Side-chain requirements of a minibinder against a bacterial SRPBCC family protein

The target was a bacterial SRPBCC family protein with the sequence: MCCHPITTPFSITRTAHTTATPDQVMPLILDFHEWELWSPWEGLDPQLNRRCTGPDSGVGAKYGWSGNATAGEGTMEITAATDTSADIALHFTKPFTADNRVRIAVPPSASGGSDLTWTMSGENTLPARFFFAVFRMEKTLAKQFDRGLAQLAAVVEGGTQR

The starting design was a 79-residue minibinder with the sequence: GPAPNPFQAVVVAIRSGDFTDEDAEDSARALRRLPRGDADARHFLESMHAAFEDAIRQGEDTPMIRRLRDAAAERLRSM

Predicted starting complex, target first:
């Protein structure tokens, strides 16, 4: 007899456009030190304990954080990358455990510049399902991804001015 | 910065105005209707109540967060 945990798949994808080229955007994604320039969640806990390990950028780069009960605890690792994409394993340990997959893709756009796509997916266990239902997390996270992509675009477009 | 846990996502939405009074009322109502006698629902409510209390202690003392905290506490008393 096989007992499988009850989980519900989810996936959230948001897109944006930038005039910047993929090679201008990708360094800000592949180096977790650069995320403080554009992450929509930056500044939430000024006393957050954070640590980058592994390579400074690209596959194997890792970021860990630990804060109060509000900020939680977790890790990110870049598990794969191409010239136009990064795959990131995202693991939360507090307040609930979760393993999510993140992909940020930056293909060249047919209209010039790049199209930005931020996808997060995973499987919701029972506690996470209550959270998603009670707080409409798909809608909430979608707006935050939009803000993050807009900030990323703004940073790279500002940095391309010489 | 890190990707926040789902609770942090709610706090960010409240700070930015993306989580409206209507959203907060809907969430509070949903908290009050979580099933009785469900261990996962109780654990979720305990975690949410603790997280909202901690947020208030750390300066996120808003009517919206108080409403959500109170809804969780009310439901916990009735389980």
């Amino acid at each position: 007899m096989c007992c499988h945990p009850i989980t519900t798949p989810f996936s959230i994808t948001r897109t944006a456009h930038t005039t910047a080229t993929p090679d201008q955007v990708m360094p800000l994604i592949l180096d977790f030190h650069e995320w403080e320039l554009w992450s929509p969640w930056e500044g939430l806990d000024p006393q957050l304990n954070r640590r980058c390990t592994g390579p400074d950028s690209g596959v194997g780069a890792k970021y860990g954080w630990s804060g109060n009960a509000t900020a939680g605890e977790g890790t990110m690792e870049i598990t794969a990358a191409t010239d136009t994409s990064a795959d990131i394993a995202l693991h939360f340990t507090k307040p609930f455990t979760a393993d999510n997959r993140v992909r940020i893709a930056v293909p060249p756009s047919a209209s010039g510049g790049s199209d930005l796509t931020w996808t997060m997916s995973g499987e919701n266990t029972l506690p996470a399902r209550f959270f998603f239902a009670v707080f409409r997390m798909e809608k909430t996270l979608a707006k935050q991804f939009d803000r993050g992509l807009a900030q990323l675009a703004a940073v790279v477009e500002g940095g391309t001015q010489r | 910065g890190p990707a926040p846990n789902p609770f942090q996502a709610v706090v960010v939405a409240i700070r930015s105005g993306d989580f409206t009074d209507e959203d907060a009322e809907d969430s509070a109502r949903a908290l009050r209707r979580l099933p009785r006698g469900d261990a996962d629902a109780r654990h979720f409510l305990e975690s949410m109540h603790a997280a909202f209390e901690d947020a208030i202690r750390q300066g996120e003392d808003t009517p919206m967060i108080r409403r959500l905290r109170d809804a969780a506490a009310e439901r916990l008393r009735s389980m």

The site on the target combined a hydrophobic region around Trp41, Leu90 and Phe92, a nonpolar helical surface bearing Phe130, Phe131, Val134 and Phe135, and polar residues on nearby loops and helices. The binder's N-terminal loop lay against the first region, helix 1 spanned both, and its other helices gathered around the second. All structures and binding effects described here were computed, not measured. Each variant was made from, and compared with, the best design so far, termed the incumbent.

Grafting Ala3 to Pro onto the starting design left its predicted grip on the target about the same. In the N-terminal loop, alanine had touched target Leu90, and proline also reached Trp35, Trp41 and Met76. Binder His43 and Phe44, however, lost contact with target Phe96, which may have offset the gain. The mutation was not retained.

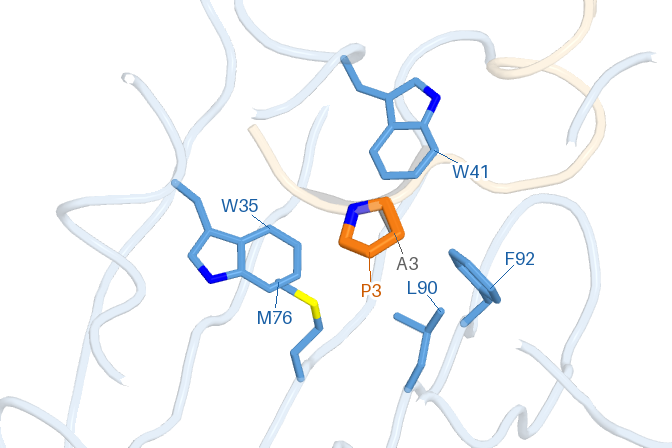
Ala3 to Pro, with the old side chain in gray, the new one in orange, and target Trp35, Trp41, Met76, Leu90 and Phe92 in blue. Dashes in these pictures mark polar contacts in a single prediction; some don't hold up in repeat predictions, and the text doesn't count them.

Engineered together into the incumbent, Arg15 to Glu, Asp40 to Leu and Phe52 to Tyr greatly loosened predicted binding. Arg15 in helix 1 had grazed target Gly43 and Leu44, while Asp40 and Phe52 in helix 3 had rested on target Leu126 and Phe135, respectively. The variant could not be placed reliably on the target, so it was discarded without a structural explanation.

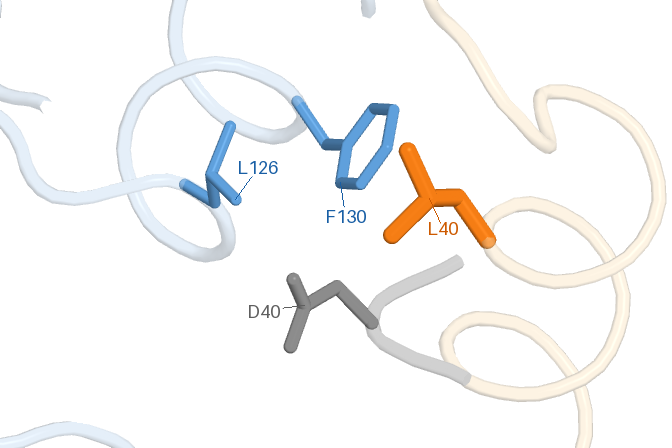
Asp40 to Leu beside target Leu126 and Phe130, with the variant superimposed on the earlier design's pose.

The next variant carried Leu68 to Met in helix 4. It made little difference to computed binding. Both hydrophobic side chains lay against target Phe135, apparently serving equally well, and leucine was kept.

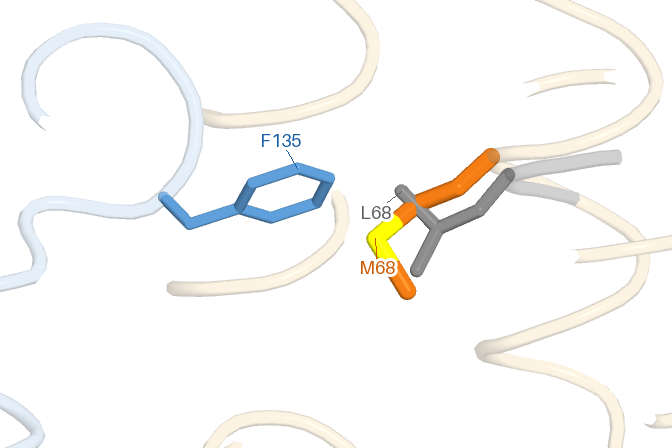
Leu68 to Met beside target Phe135.

Introducing Gly1 to Ser, Pro2 to Arg and Ala9 to Arg loosened the incumbent's modelled grip. The backbone of Gly1 had hydrogen-bonded to target Glu42, and Pro2 had met target Leu48, Tyr63 and Trp65, but neither replacement held a stable contact. In helix 1, Arg9 only brushed target Leu141 and Gln144, which alanine had engaged. Long, charged side chains may have suited these largely nonpolar surroundings poorly, although their effects were not separated. None was kept.

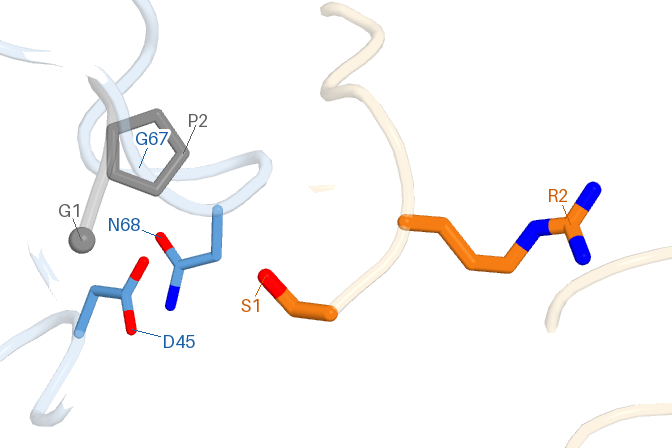
Pro2 to Arg and Gly1 to Ser with target Asp45, Gly67 and Asn68, the old binder being superimposed on the new pose.

Built into the incumbent, Pro4 to Leu, Gln8 to Val and His43 to Phe roughly preserved predicted binding. Leu4 kept the loop's contact with target Trp41 and added Leu90, Met120 and Phe145. Val8 exchanged target Leu44 for Thr70, while Phe43 in helix 3 stayed on target Phe96. The extra hydrophobic contact brought no net advantage, and the incumbent stood.

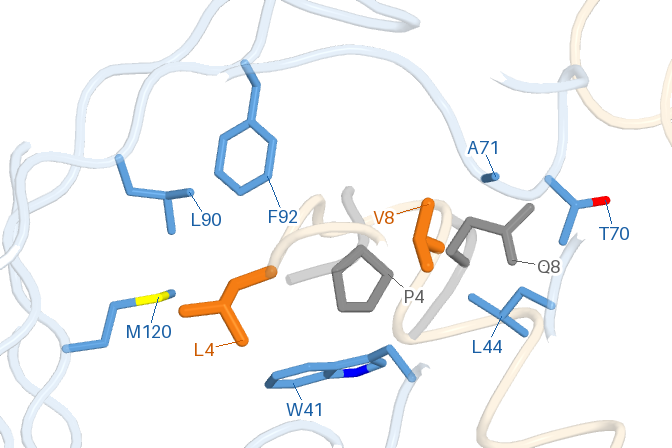
Pro4 to Leu and Gln8 to Val among target Trp41, Leu44, Thr70, Ala71, Leu90, Phe92 and Met120.

Ala9 to Leu was then examined alone. It hurt predicted binding and was rejected. Leucine retained the backbone hydrogen bond to target Gln144 and extended to Trp41 and Met137, but binder Val12 lost its own contact with target Trp41. The larger side chain may have crowded this face of helix 1.

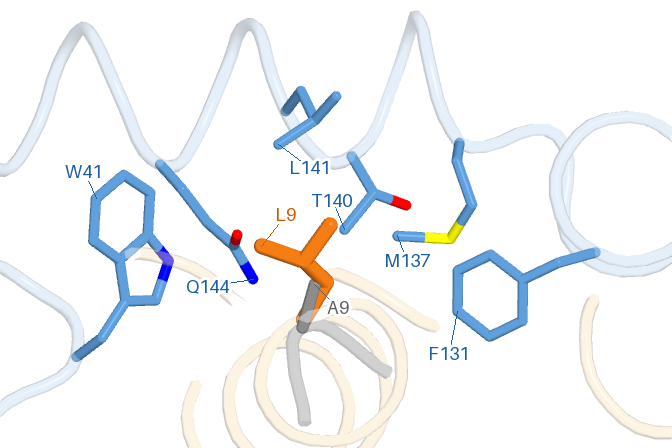
Ala9 to Leu among target Trp41, Phe131, Met137, Thr140, Leu141 and Gln144.

Grafting Val10 to Met onto helix 1 left the computed grip essentially unchanged. Valine had touched both Phe131 and Phe135 of the target, whereas methionine kept only Phe135. A new contact between binder Met48 and target Pro95 may have compensated. Valine remained.

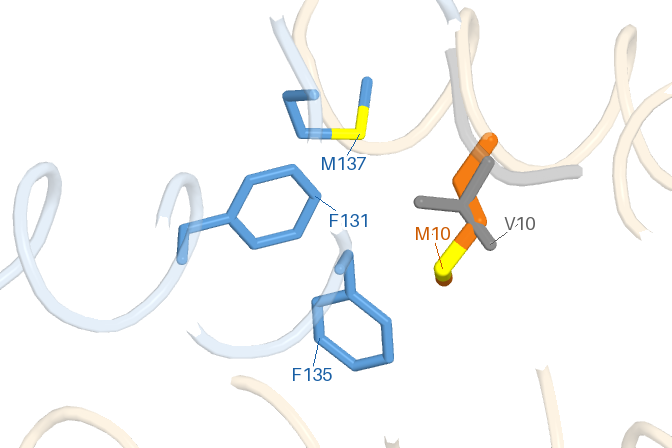
Val10 to Met beside target Phe131, Phe135 and Met137.

Engineered into helix 1, the Ser16 to Asp mutation greatly tightened predicted binding. Serine had scarcely reached target Arg147, whereas aspartate lay against it and formed a salt bridge. Pairing a carboxylate with the positive guanidinium group was the likeliest cause, although contacts also shifted along the helix, with binder Phe7 gaining target Pro95 and Phe135, and binder Val11 gaining target Leu44. This variant became the incumbent.

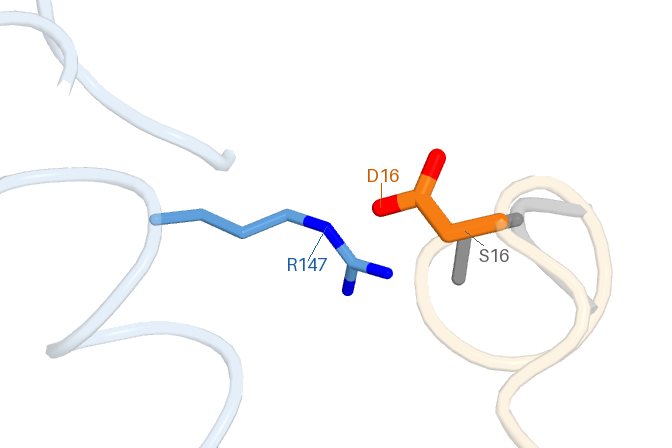
Ser16 to Asp beside target Arg147.

The next mutation was Leu31 to Val in helix 2. It had little effect on modelled binding. The shorter side chain still reached target Val134, suggesting that leucine's extra length was dispensable. It was not carried forward.

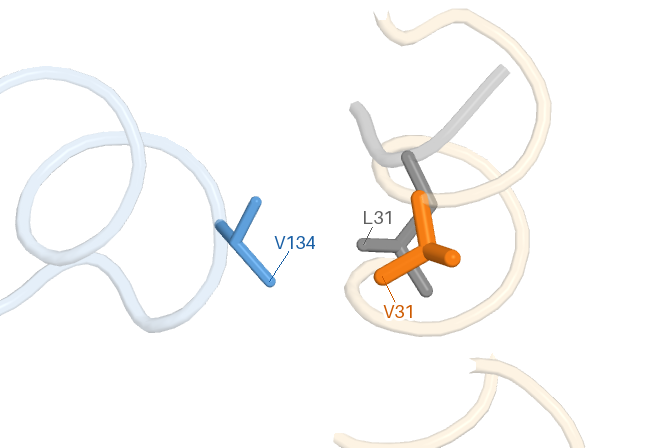
Leu31 to Val beside target Val134.

Introducing Asn5 to Thr into the N-terminal loop left the predicted grip much as before. In the incumbent, asparagine hydrogen-bonded to target Trp65 and the backbone of Ala71. Threonine kept the latter bond and added contact with target Phe92, perhaps balancing the loss of the former. Asparagine was retained.

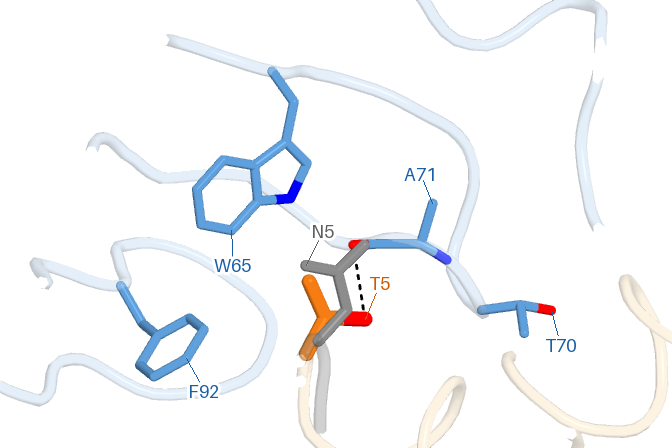
Asn5 to Thr among target Trp65, Thr70, Ala71 and Phe92.

Combined in the incumbent, Arg15 to Trp, Leu34 to Gln and Asp54 to His severely weakened computed binding. Arg15 had hydrogen-bonded to the backbone of target Glu42, but tryptophan found no lasting partner. His54 in helix 3 touched target Ala69 without aspartate's hydrogen bond to its backbone, while the loop residue Gln34 remained on target Phe130. The lost polar bonds were a plausible cause, but no single mutation could be blamed, and all were dropped.

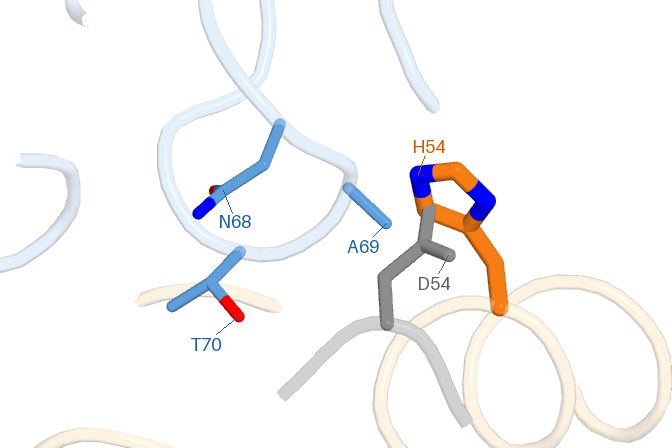
Asp54 to His beside target Asn68, Ala69 and Thr70.

Another variant placed Pro2 to Leu, Pro4 to Val and Asn5 to Phe in the N-terminal loop. Predicted binding hardly changed. Leu2 still met target Trp35 and Tyr63, and Val4 still met target Trp41 and Met120. Phe5 gave up asparagine's hydrogen bonds for broader contact that included target Phe92 and Pro95. The exchanges appeared to balance, and the incumbent stayed.

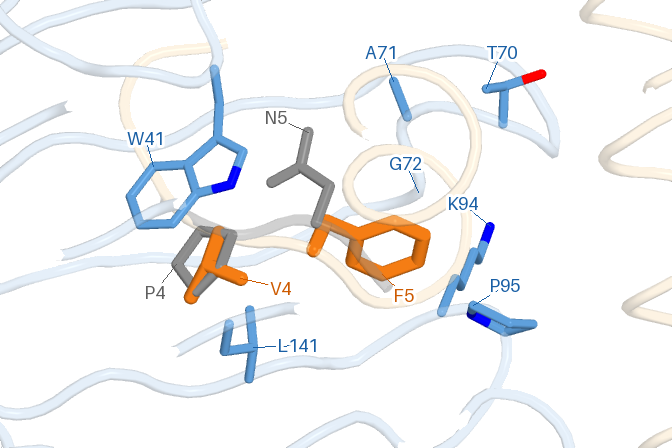
Asn5 to Phe and Pro4 to Val among target Trp41, Thr70, Ala71, Gly72, Lys94, Pro95 and Leu141.

Grafting Gln8 to Met, Val12 to Ile and Asp38 to Ser onto the incumbent improved its predicted grip. Met8 kept glutamine's contacts with target Leu44 and Thr70 and added Ala71. Ile12, like valine, rested on target Trp41 and Leu44, and loop position 38 remained at the fringe of target Phe130. A more hydrophobic helix 1 may have fitted better, but the contacts changed little and no mutation was tested alone. All three were carried forward in the new incumbent.

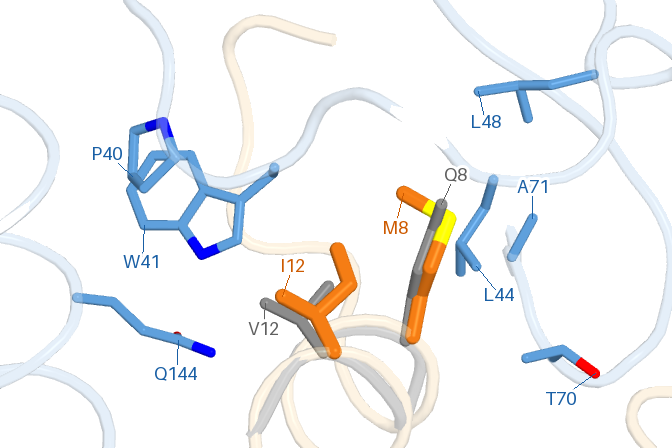
Gln8 to Met and Val12 to Ile among target Pro40, Trp41, Leu44, Leu48, Thr70, Ala71 and Gln144.

Engineered into this design, Asp18 to Ala, Ala51 to Glu and Phe52 to Tyr sharply loosened modelled binding and were rejected. Loop position 18 lost its salt bridge to target Arg147, and position 51 in helix 3 lost its backbone hydrogen bond to target Thr70. Tyr52 stayed on target Phe135 but brought a hydroxyl to a nonpolar contact. Any of these could have contributed.

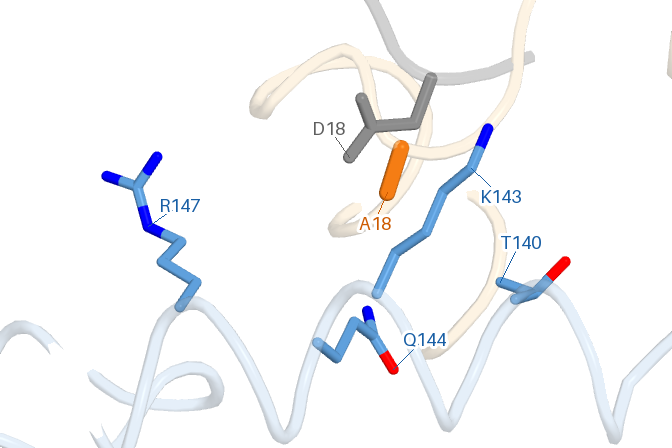
Asp18 to Ala beside target Thr140, Lys143, Gln144 and Arg147.

Ile12 to Tyr came next. It left predicted binding about the same. Tyrosine preserved the contacts with target Trp41 and Leu44 and added hydrogen bonds to that loop's backbone and to Asp45. Binder Met8 and Val11, however, lost target Ala71 and Leu44, respectively, possibly cancelling the benefit. Isoleucine was kept.

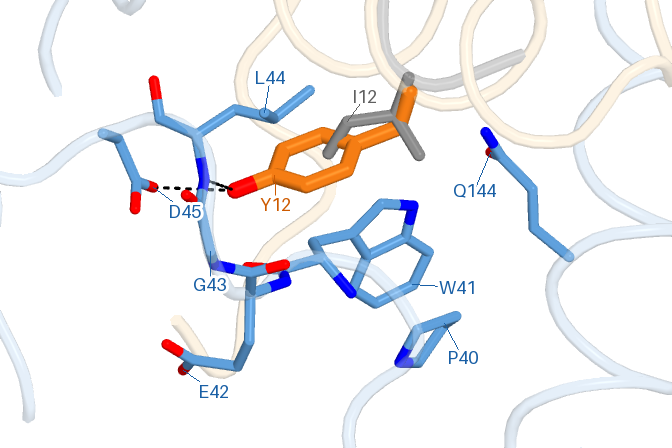
Ile12 to Tyr beside target Pro40 through Asp45 and Gln144.

Introducing Val11 to Met into helix 1 greatly weakened the incumbent's computed grip. Valine had rested on target Leu44, whereas methionine met Thr70, and binder Gly1 lost its hydrogen bonds to target Ser39, Trp41 and Glu42. The longer side chain may have shifted the helix and the loop preceding it. The variant was discarded.

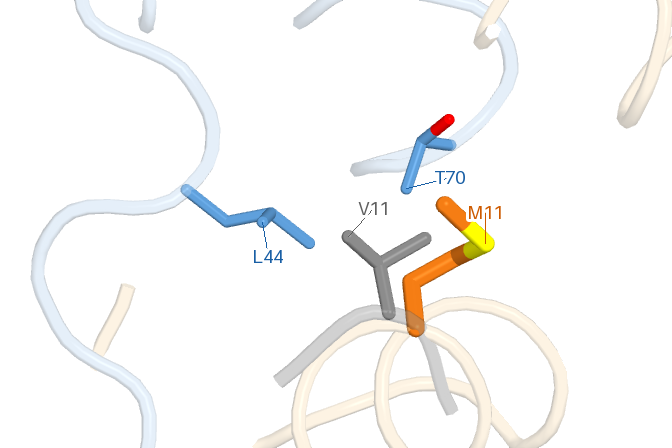
Val11 to Met beside target Leu44 and Thr70.

Built into the incumbent, the Ala9 to Phe mutation greatly loosened predicted binding and was not kept. The backbone still bonded to target Gln144, and the ring reached Trp41, Phe92, Met137 and Leu141. Yet binder Gly1 lost its bonds to target Ser39 and Trp41, and binder Pro2 left target Phe32. As with leucine, added bulk here appeared to gain local contact at the expense of the surrounding fit.

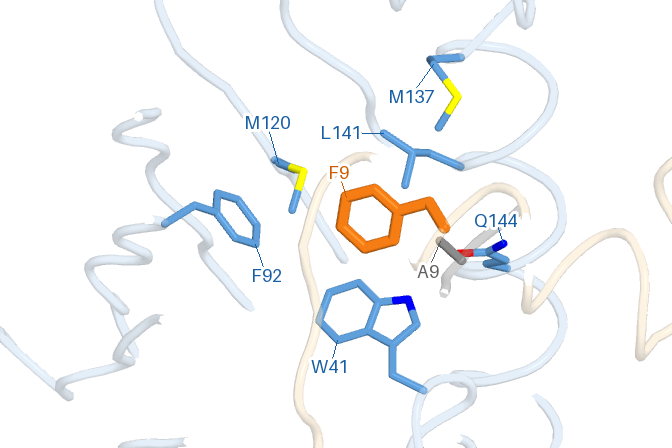
Ala9 to Phe among target Trp41, Phe92, Met120, Met137, Leu141 and Gln144.

The best design overall carried Gln8 to Met, Val12 to Ile, Ser16 to Asp and Asp38 to Ser. Its interface was modelled with confidence, and it was predicted to bind far better than the starting design.

Its sequence was: GPAPNPFMAVVIAIRDGDFTDEDAEDSARALRRLPRGSADARHFLESMHAAFEDAIRQGEDTPMIRRLRDAAAERLRSM

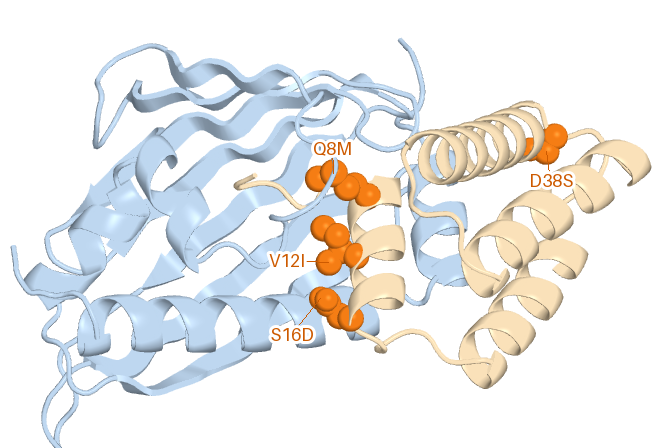
The final complex, with the target in pale blue, the binder in pale orange and the side chains that differ from the start as orange spheres.

Taken together, the predictions favored a hydrophobic interface supported by specific charge pairs. Binder Pro2 and Pro4 occupied the region around target Trp35 and Trp41, while binder Phe7, Val10, Phe44 and Phe52 covered the surface around target Phe131 and Phe135. The clearest preference was for aspartate at binder position 16, which joined Asp18 opposite target Arg147. Along helix 1, the models favored a small alanine at position 9, a compact valine at 11, and nonpolar Met8 and Ile12, the latter pair supported only in combination with Ser38. Positions 2 to 5, 10, 31 and 68 tolerated the uncharged replacements tried, without predicted gain.

The predictions argued most directly against enlarging binder Ala9 or Val11. They also counselled caution in replacing Arg15 or placing tyrosine at position 52, since each recurred in variants predicted to bind far worse, although neither was isolated. Additional contacts alone did not reliably improve computed binding, and the favored design matched the target's charge while keeping helix 1 and the N-terminal loop seated.